User: What surface does this binder cover, and on which target?

Model: It covers a patch of helices and loops, mixing hydrophobic and charged side chains, on a predicted nucleic acid-binding PIN-domain protein from Cruoricaptor ignavus. All structures and binding effects here are computed and would need experimental confirmation.

User: The target sequence, possibly a single domain, is: MNLVVDANIIFSALLNPSSDIGTMLLSFDAEYRLFAPEFIRTELSRYSEKIRKYSKLDDDELQLICREVFSTVNLISEDLISLESWKRAHHLLKEIDEDDTPFLALALELNTKIWTGDKRLLTELQDHTVSSRELLSGKF

The starting 74-residue minibinder is: EKFRIRLRFSARFIRLLARLRGKRSEKHVEKLLVKLAMRLFRMALKNEDGNTEFRFRIRKEGDFYHVDIERVKR

Backbone model:
Amino acid sequence: MNLVVDANIIFSALLNPSSDIGTMLLSFDAEYRLFAPEFIRTELSRYSEKIRKYSKLDDDELQLICREVFSTVNLISEDLISLESWKRAHHLLKEIDEDDTPFLALALELNTKIWTGDKRLLTELQDHTVSSRELLSGKF
Amino acid sequence: EKFRIRLRFSARFIRLLARLRGKRSEKHVEKLLVKLAMRLFRMALKNEDGNTEFRFRIRKEGDFYHVDIERVKR
């Protein structure tokens, strides 16, 4: 099963890998395939100081956790997302939050949902999102 | 109704978490696996009371620990 991972899910795992979200991300069964847009690397670089400051991990430990996260989550170049998927994502999100457009475009391209904790997205884009609880229970 | 969660932990990851807690023995690794898996299971069940019985299985296959938890019918 394919699943797109929201940036905040990835950040939560890096900040505290033993949290519920970090544990969940790093313990999915092999039947799940996790994806994110490659631009997430740019986001991580931009926030790298904040991650190091607020993480409970030292630099060596953070490097190990980053390796685990990015061996689990497959990064997809935005160039591989069709124009049709970008247009659909933009249309669905323009009245909500355009910052999520690459994640929804990838989810549409892969014909799957976004794993997110964002309550607005979960409410307004129910057909395209899934919560942590829904994933764990298999009810989605 | 049957309810079950299947988790797969890389051994490298779970041993790192155990080391961060100052624990390195296989016995402590197993205790950590149980703790983490039960926490996720309880999150999935949100509305279950404290009387829920469960069946728990851990097995190690290569570089992974596999954990299966399911609700036992009463």
């Amino acid at each position: 099963m394919n699943l797109v991972v929201d940036a905040n899910i990835i950040f939560s795992a890096l900040l505290n890998p033993s949290s519920d979200i970090g544990t969940m991300l790093l313990s999915f069964d092999a039947e799940y395939r996790l994806f994110a847009p490659e631009f997430i690397r740019t986001e991580l670089s931009r926030y790298s100081e904040k991650i190091r400051k607020y993480s409970k991990l030292d630099d060596d430990e953070l490097q190990l956790i980053c390796r685990e996260v990015f061996s689990t989550v497959n990064l997809i170049s935005e160039d591989l997302i069709s124009l049709e998927s970008w247009k659909r994502a933009h249309h669905l999100l323009k009245e909500i939050d355009e910052d999520d457009t690459p994640f929804l475009a990838l989810a549409l391209e892969l014909n799957t949902k976004i794993w997110t904790g964002d309550k607005r997205l979960l409410t307004e884009l129910q057909d395209h999102t899934v919560s942590s609880r829904e994933l764990l229970s298999g009810k989605f | 109704e049957k309810f079950r969660i299947r988790l797969r932990f890389s051994a490298r990851f779970i041993r790192l978490l155990a080391r961060l807690r100052g624990k390195r023995s296989e016995k402590h690794v197993e205790k950590l696996l149980v703790k983490l898996a039960m926490r996720l299971f309880r999150m999935a069940l949100k509305n279950e009371d404290g009387n829920t019985e469960f069946r728990f299985r851990i097995r190690k296959e290569g570089d992974f620990y596999h954990v299966d938890i399911e609700r036992v019918k009463r």

The best design so far is the baseline. The first mutation is A to W at position 44, where the binder's second helix touches target L136. Is binding preserved, improved or reduced?

Model: Reduced, in the prediction, with no reliable placement on the target. There is probably too little room for tryptophan, so A44 stays.

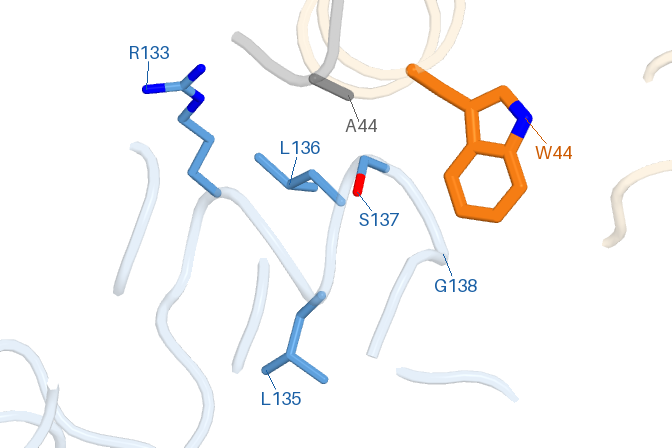
A to W at position 44 near target L136 and S137, with the old side chain gray, the new one orange and target residues blue. Throughout, dashed lines are the polar contacts of just the one model drawn; the discussion ignores those that don't recur across predictions.

User: Binder F13, in the first helix, rests against target P17, L26 and I65. Up, down or flat: binding after F to Y at position 13?

Model: Up, as modelled, making this the baseline. Y13 keeps those contacts and hydrogen-bonds to the target's P17 backbone, so its hydroxyl probably adds an anchor without sacrificing ring packing. Binder K46 also loses its proximity to the like-charged target R133.

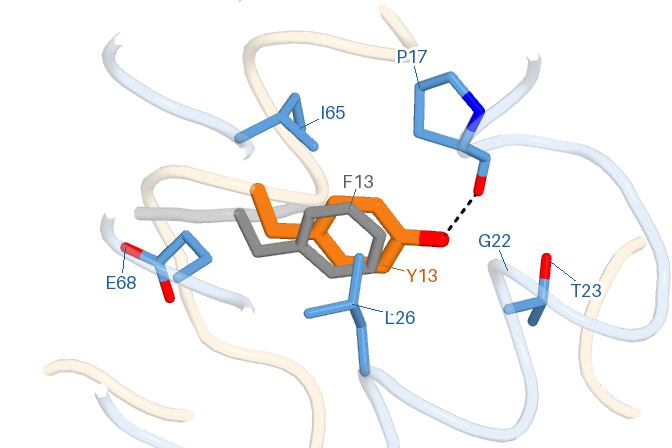
F to Y at position 13, with target P17, L26 and I65.

User: Binder F3, on the first strand, touches target S137. How would binding shift with F to W at position 3?

Model: It is predicted to weaken, so F3 stays. The larger ring finds no new partner, and binder Y13 loses its packing against target P17, perhaps reflecting a shifted fit.

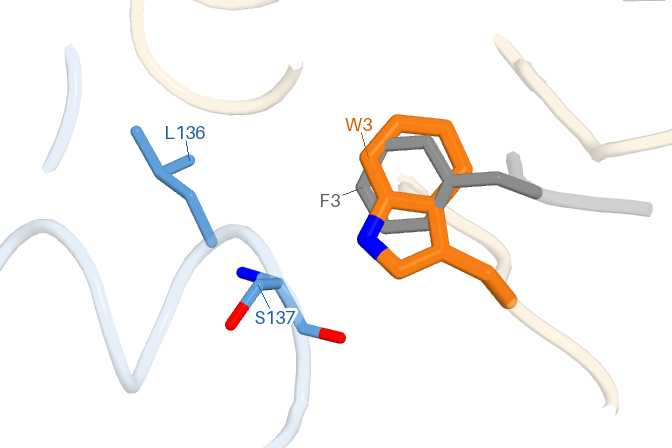
F to W at position 3, beside target L136 and S137.

User: Next come Y to I at position 13, L to Q at 17 and R to I at 39. Besides Y13's contacts, L17 touches target P17 and S18, while R39 bonds to target D20 and the S18 and S19 backbone. How does this mutant compare?

Model: Its predicted binding is far worse, with no dependable arrangement, and it is dropped. Losing ring packing, hydrophobic contact and polar bonds could all contribute.

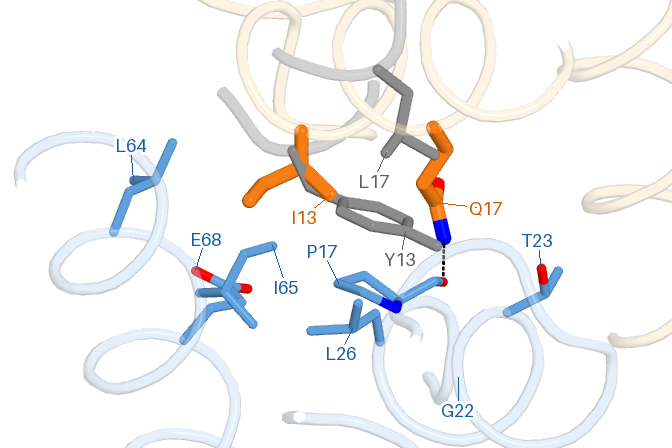
Y to I at position 13 and L to Q at 17, near target P17, L26 and I65.

User: Binder L40, in the second helix, contacts target D20, T23, M24 and L136. Does L to A at position 40 preserve, improve or reduce binding?

Model: Predicted binding is greatly reduced, and placement becomes uncertain. Alanine probably leaves a hollow where leucine bridges separate stretches of the target. L40 stays.

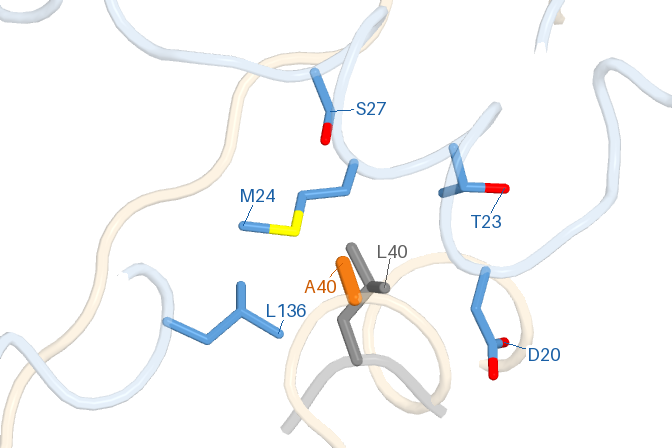
L to A at position 40, laid onto the earlier pose, with target T23, M24 and L136.

User: Binder L20, in the first helix, now touches target L57. Up, down or flat after L to F at position 20?

Model: Down, by the prediction, so L20 remains. No trustworthy pose emerges, but a rigid ring may fit poorly beside the target's acidic E61.

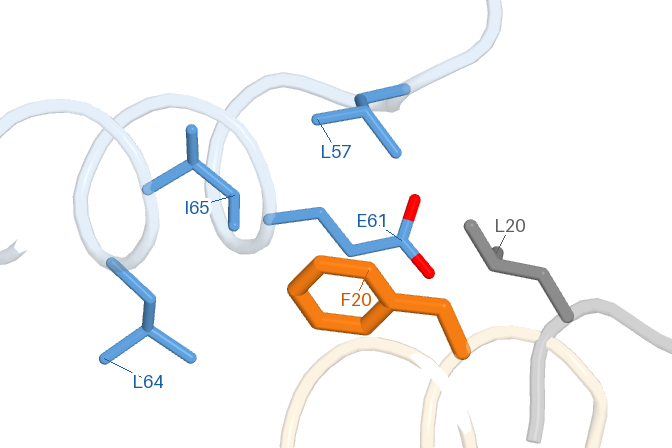
L to F at position 20, near target L57 and E61.

User: Binder A44 still touches target L136. How would binding shift with A to G at position 44?

Model: It is expected to strengthen greatly, giving a new baseline. G44 only grazes target L136 and S137, while binder F3 replaces I5 in packing against L136. Together with the tryptophan result, this suggests that less bulk lets the surfaces settle together.

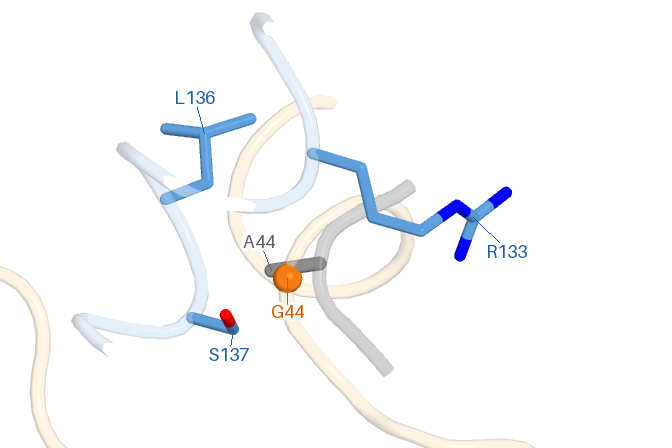
A to G at position 44, beside target L136 and S137.

User: Binder K46, in a loop, now lies near the like-charged target K139. How does K to G at position 46 compare?

Model: Predicted binding is comparable, and the baseline stands. G46 just brushes target R133. The repulsion goes, but so does a salt bridge from binder E1 to target K139, possibly cancelling the benefit.

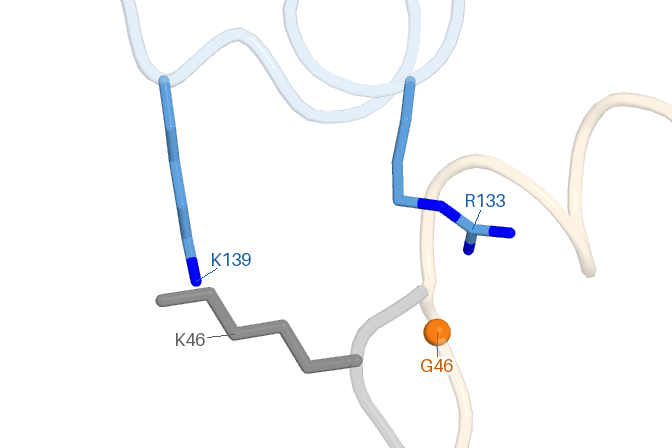
K to G at position 46, with target R133 and K139.

User: Now take F to W at position 3, Y to I at 13 and L to H at 36. F3 touches target L136 and S137, Y13 now also hydrogen-bonds to target T23, and L36 rests on T23. Is binding preserved, improved or reduced?

Model: Sharply reduced in the prediction, without a credible pose, so none is kept. W3 is already unfavorable alone, and losing the tyrosine plausibly adds to that, but the contributions cannot be separated.

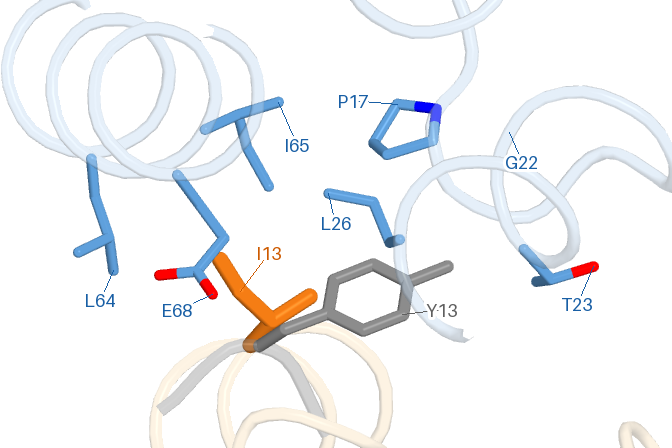
Y to I at position 13, among target P17, T23, L26 and I65.

User: Consider L to R at position 20, K to G at 46 and R to D at 71. L20 touches target L57, K46 neighbors target K139, and R71, on the third strand, has no steady contact. Up, down or flat?

Model: Up, as computed, and all three enter the baseline. R20 packs against target L57 and E61, forms a salt bridge with E61 and hydrogen-bonds to the K56 backbone. G46 behaves as before, and D71 makes no lasting contact. The flexible, positive arginine is the likeliest contributor, though it is not tested alone.

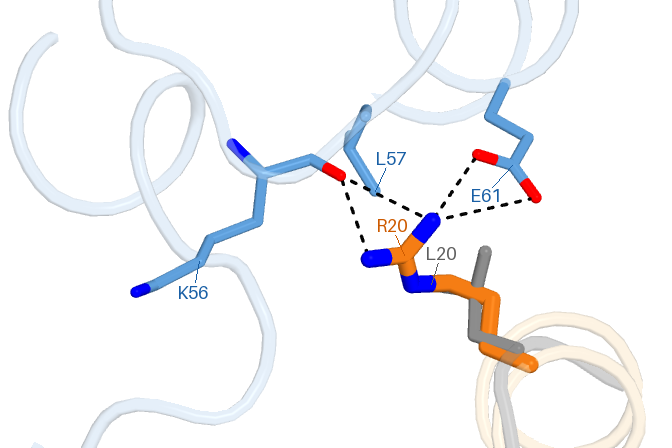
L to R at position 20, with target K56, L57 and E61.

User: Binder Y13 and R20 hold those contacts, and L16 touches target E61 and I65. How would binding shift with Y to D at position 13, L to F at 16 and R to P at 20?

Model: It is predicted to weaken severely, with no reliable placement, so the baseline holds. Aspartate may put charge against hydrophobic residues, phenylalanine may crowd, and proline removes the salt bridge and may distort the helix.

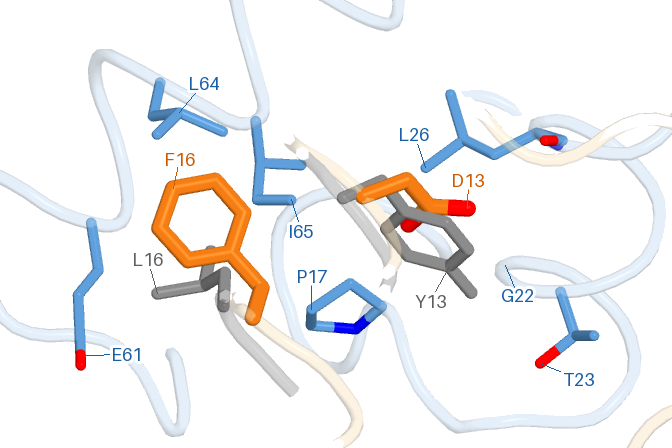
Y to D at position 13 and L to F at 16, laid onto the earlier pose near target L26, E61 and I65.

User: Binder R12, early in the first helix, only skims target L64 and E68. How does R to P at position 12 compare?

Model: Its modelled binding is worse, so R12 stays. P12 touches target E68, and some neighbors gain contacts, but binder F3, L17 and R39 lose contacts with target S137, P17 and S19, respectively. Proline may reposition the helix, and it removes a positive charge near E68.

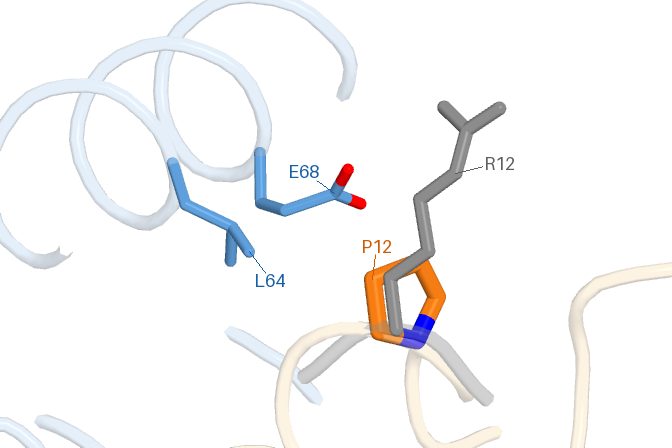
R to P at position 12, near target L64 and E68.

User: Binder R6, on the first strand, forms a salt bridge with target E31. Does R to K at position 6 preserve, improve or reduce binding?

Model: Predicted binding is preserved, and the baseline is unchanged. K6 touches target D29 instead, and binder R12 gains contact with target E68. Either positive side chain seems to suit this acidic loop.

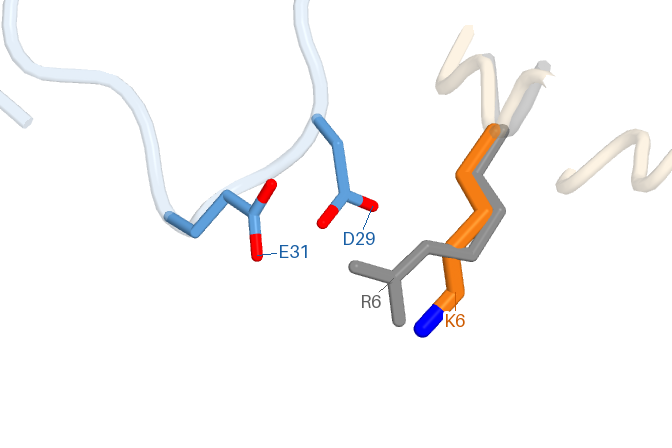
R to K at position 6, with target D29 and E31.

User: Next are I to L at position 5, R to K at 6 and M to I at 43. I5 grazes target L136, R6 pairs with target E31, and M43 touches target D20 and L136. Up, down or flat?

Model: Flat, in the prediction, so none is adopted. L5 packs against target L136, K6 reaches both D29 and E31, and I43 adds R133 to methionine's partners. These conservative swaps probably keep the same overall fit.

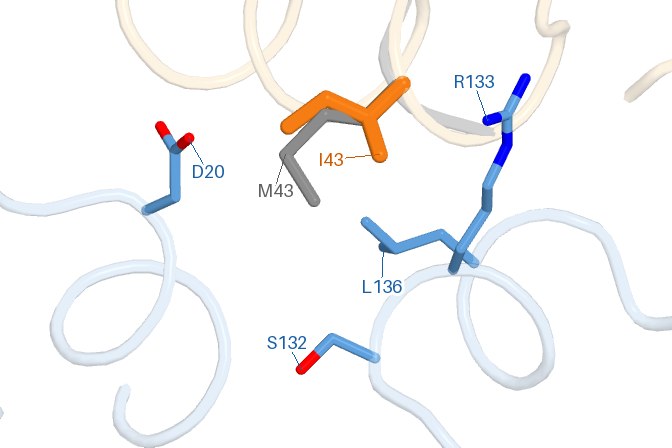
M to I at position 43, near target D20, R133 and L136.

User: Binder F9, on the first strand, lies against target T23 and S27. How would binding shift with F to L at position 9?

Model: It is expected to weaken greatly, so F9 stays. L9 touches only target S27. Binder L40 gains contact with target D20, but R39 loses hydrogen bonds to target T23 and the S19 backbone. The ring may therefore support the neighboring polar network.

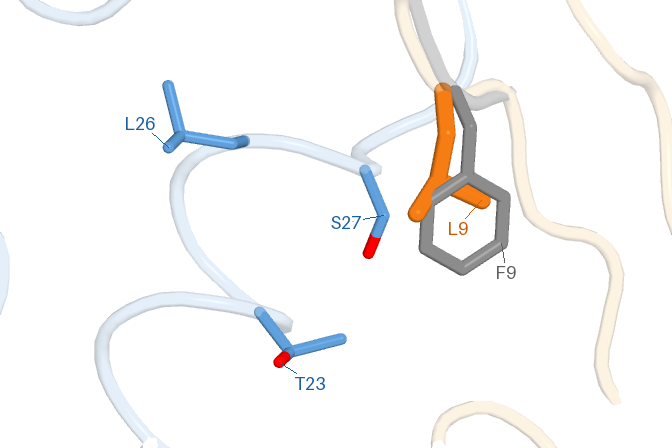
F to L at position 9, with target T23, L26 and S27.

User: Binder I5 lightly touches target L136. How does I to L at position 5 compare on its own?

Model: Predicted binding is comparable, and I5 stays. Leucine makes fuller contact with target L136, but this apparently adds little.

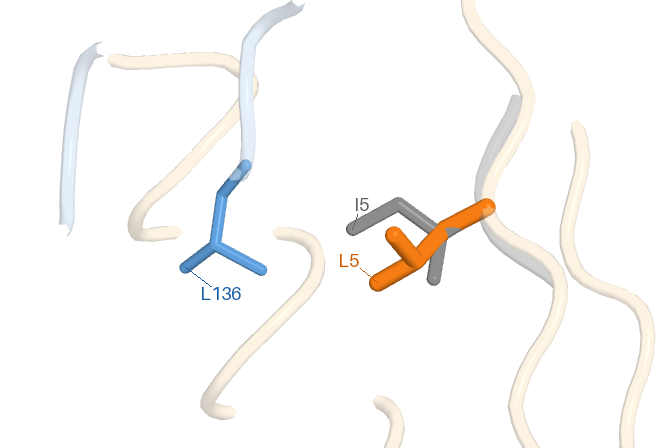
I to L at position 5, beside target L136.

User: Which design is best overall?

Model: The one carrying Y13, R20, G44, G46 and D71, predicted to bind far better than the start: EKFRIRLRFSARYIRLLARRRGKRSEKHVEKLLVKLAMRLFRMGLGNEDGNTEFRFRIRKEGDFYHVDIEDVKR

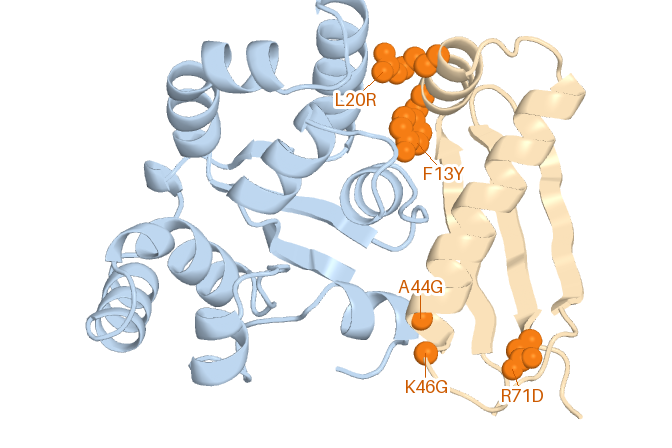
The final complex, with the target pale blue, the binder pale orange and the changed side chains as orange spheres.

User: What does this target want from a binder?

Model: The predictions favor aromatic rings at binder positions 9 and 13: phenylalanine against target T23 and S27, and tyrosine packing against P17, L26 and I65 while hydrogen-bonding to P17 and T23. They favor leucine at 40 and glycine at 44, both beside target L136.

Around that core, binder R39 pairs with target D20, and R20 with target E61, although neither is tested alone. Binder R8 makes a backbone hydrogen bond with target S27. Position 6 accepts arginine or lysine, and positions 5 and 46 tolerate the swaps tried.

The predictions argue against tryptophan at 3 or 44, phenylalanine at 20, proline at 12, and smaller side chains at 9 or 40. Replacing Y13 with isoleucine or aspartate also looks risky, though that evidence comes only from combined mutations.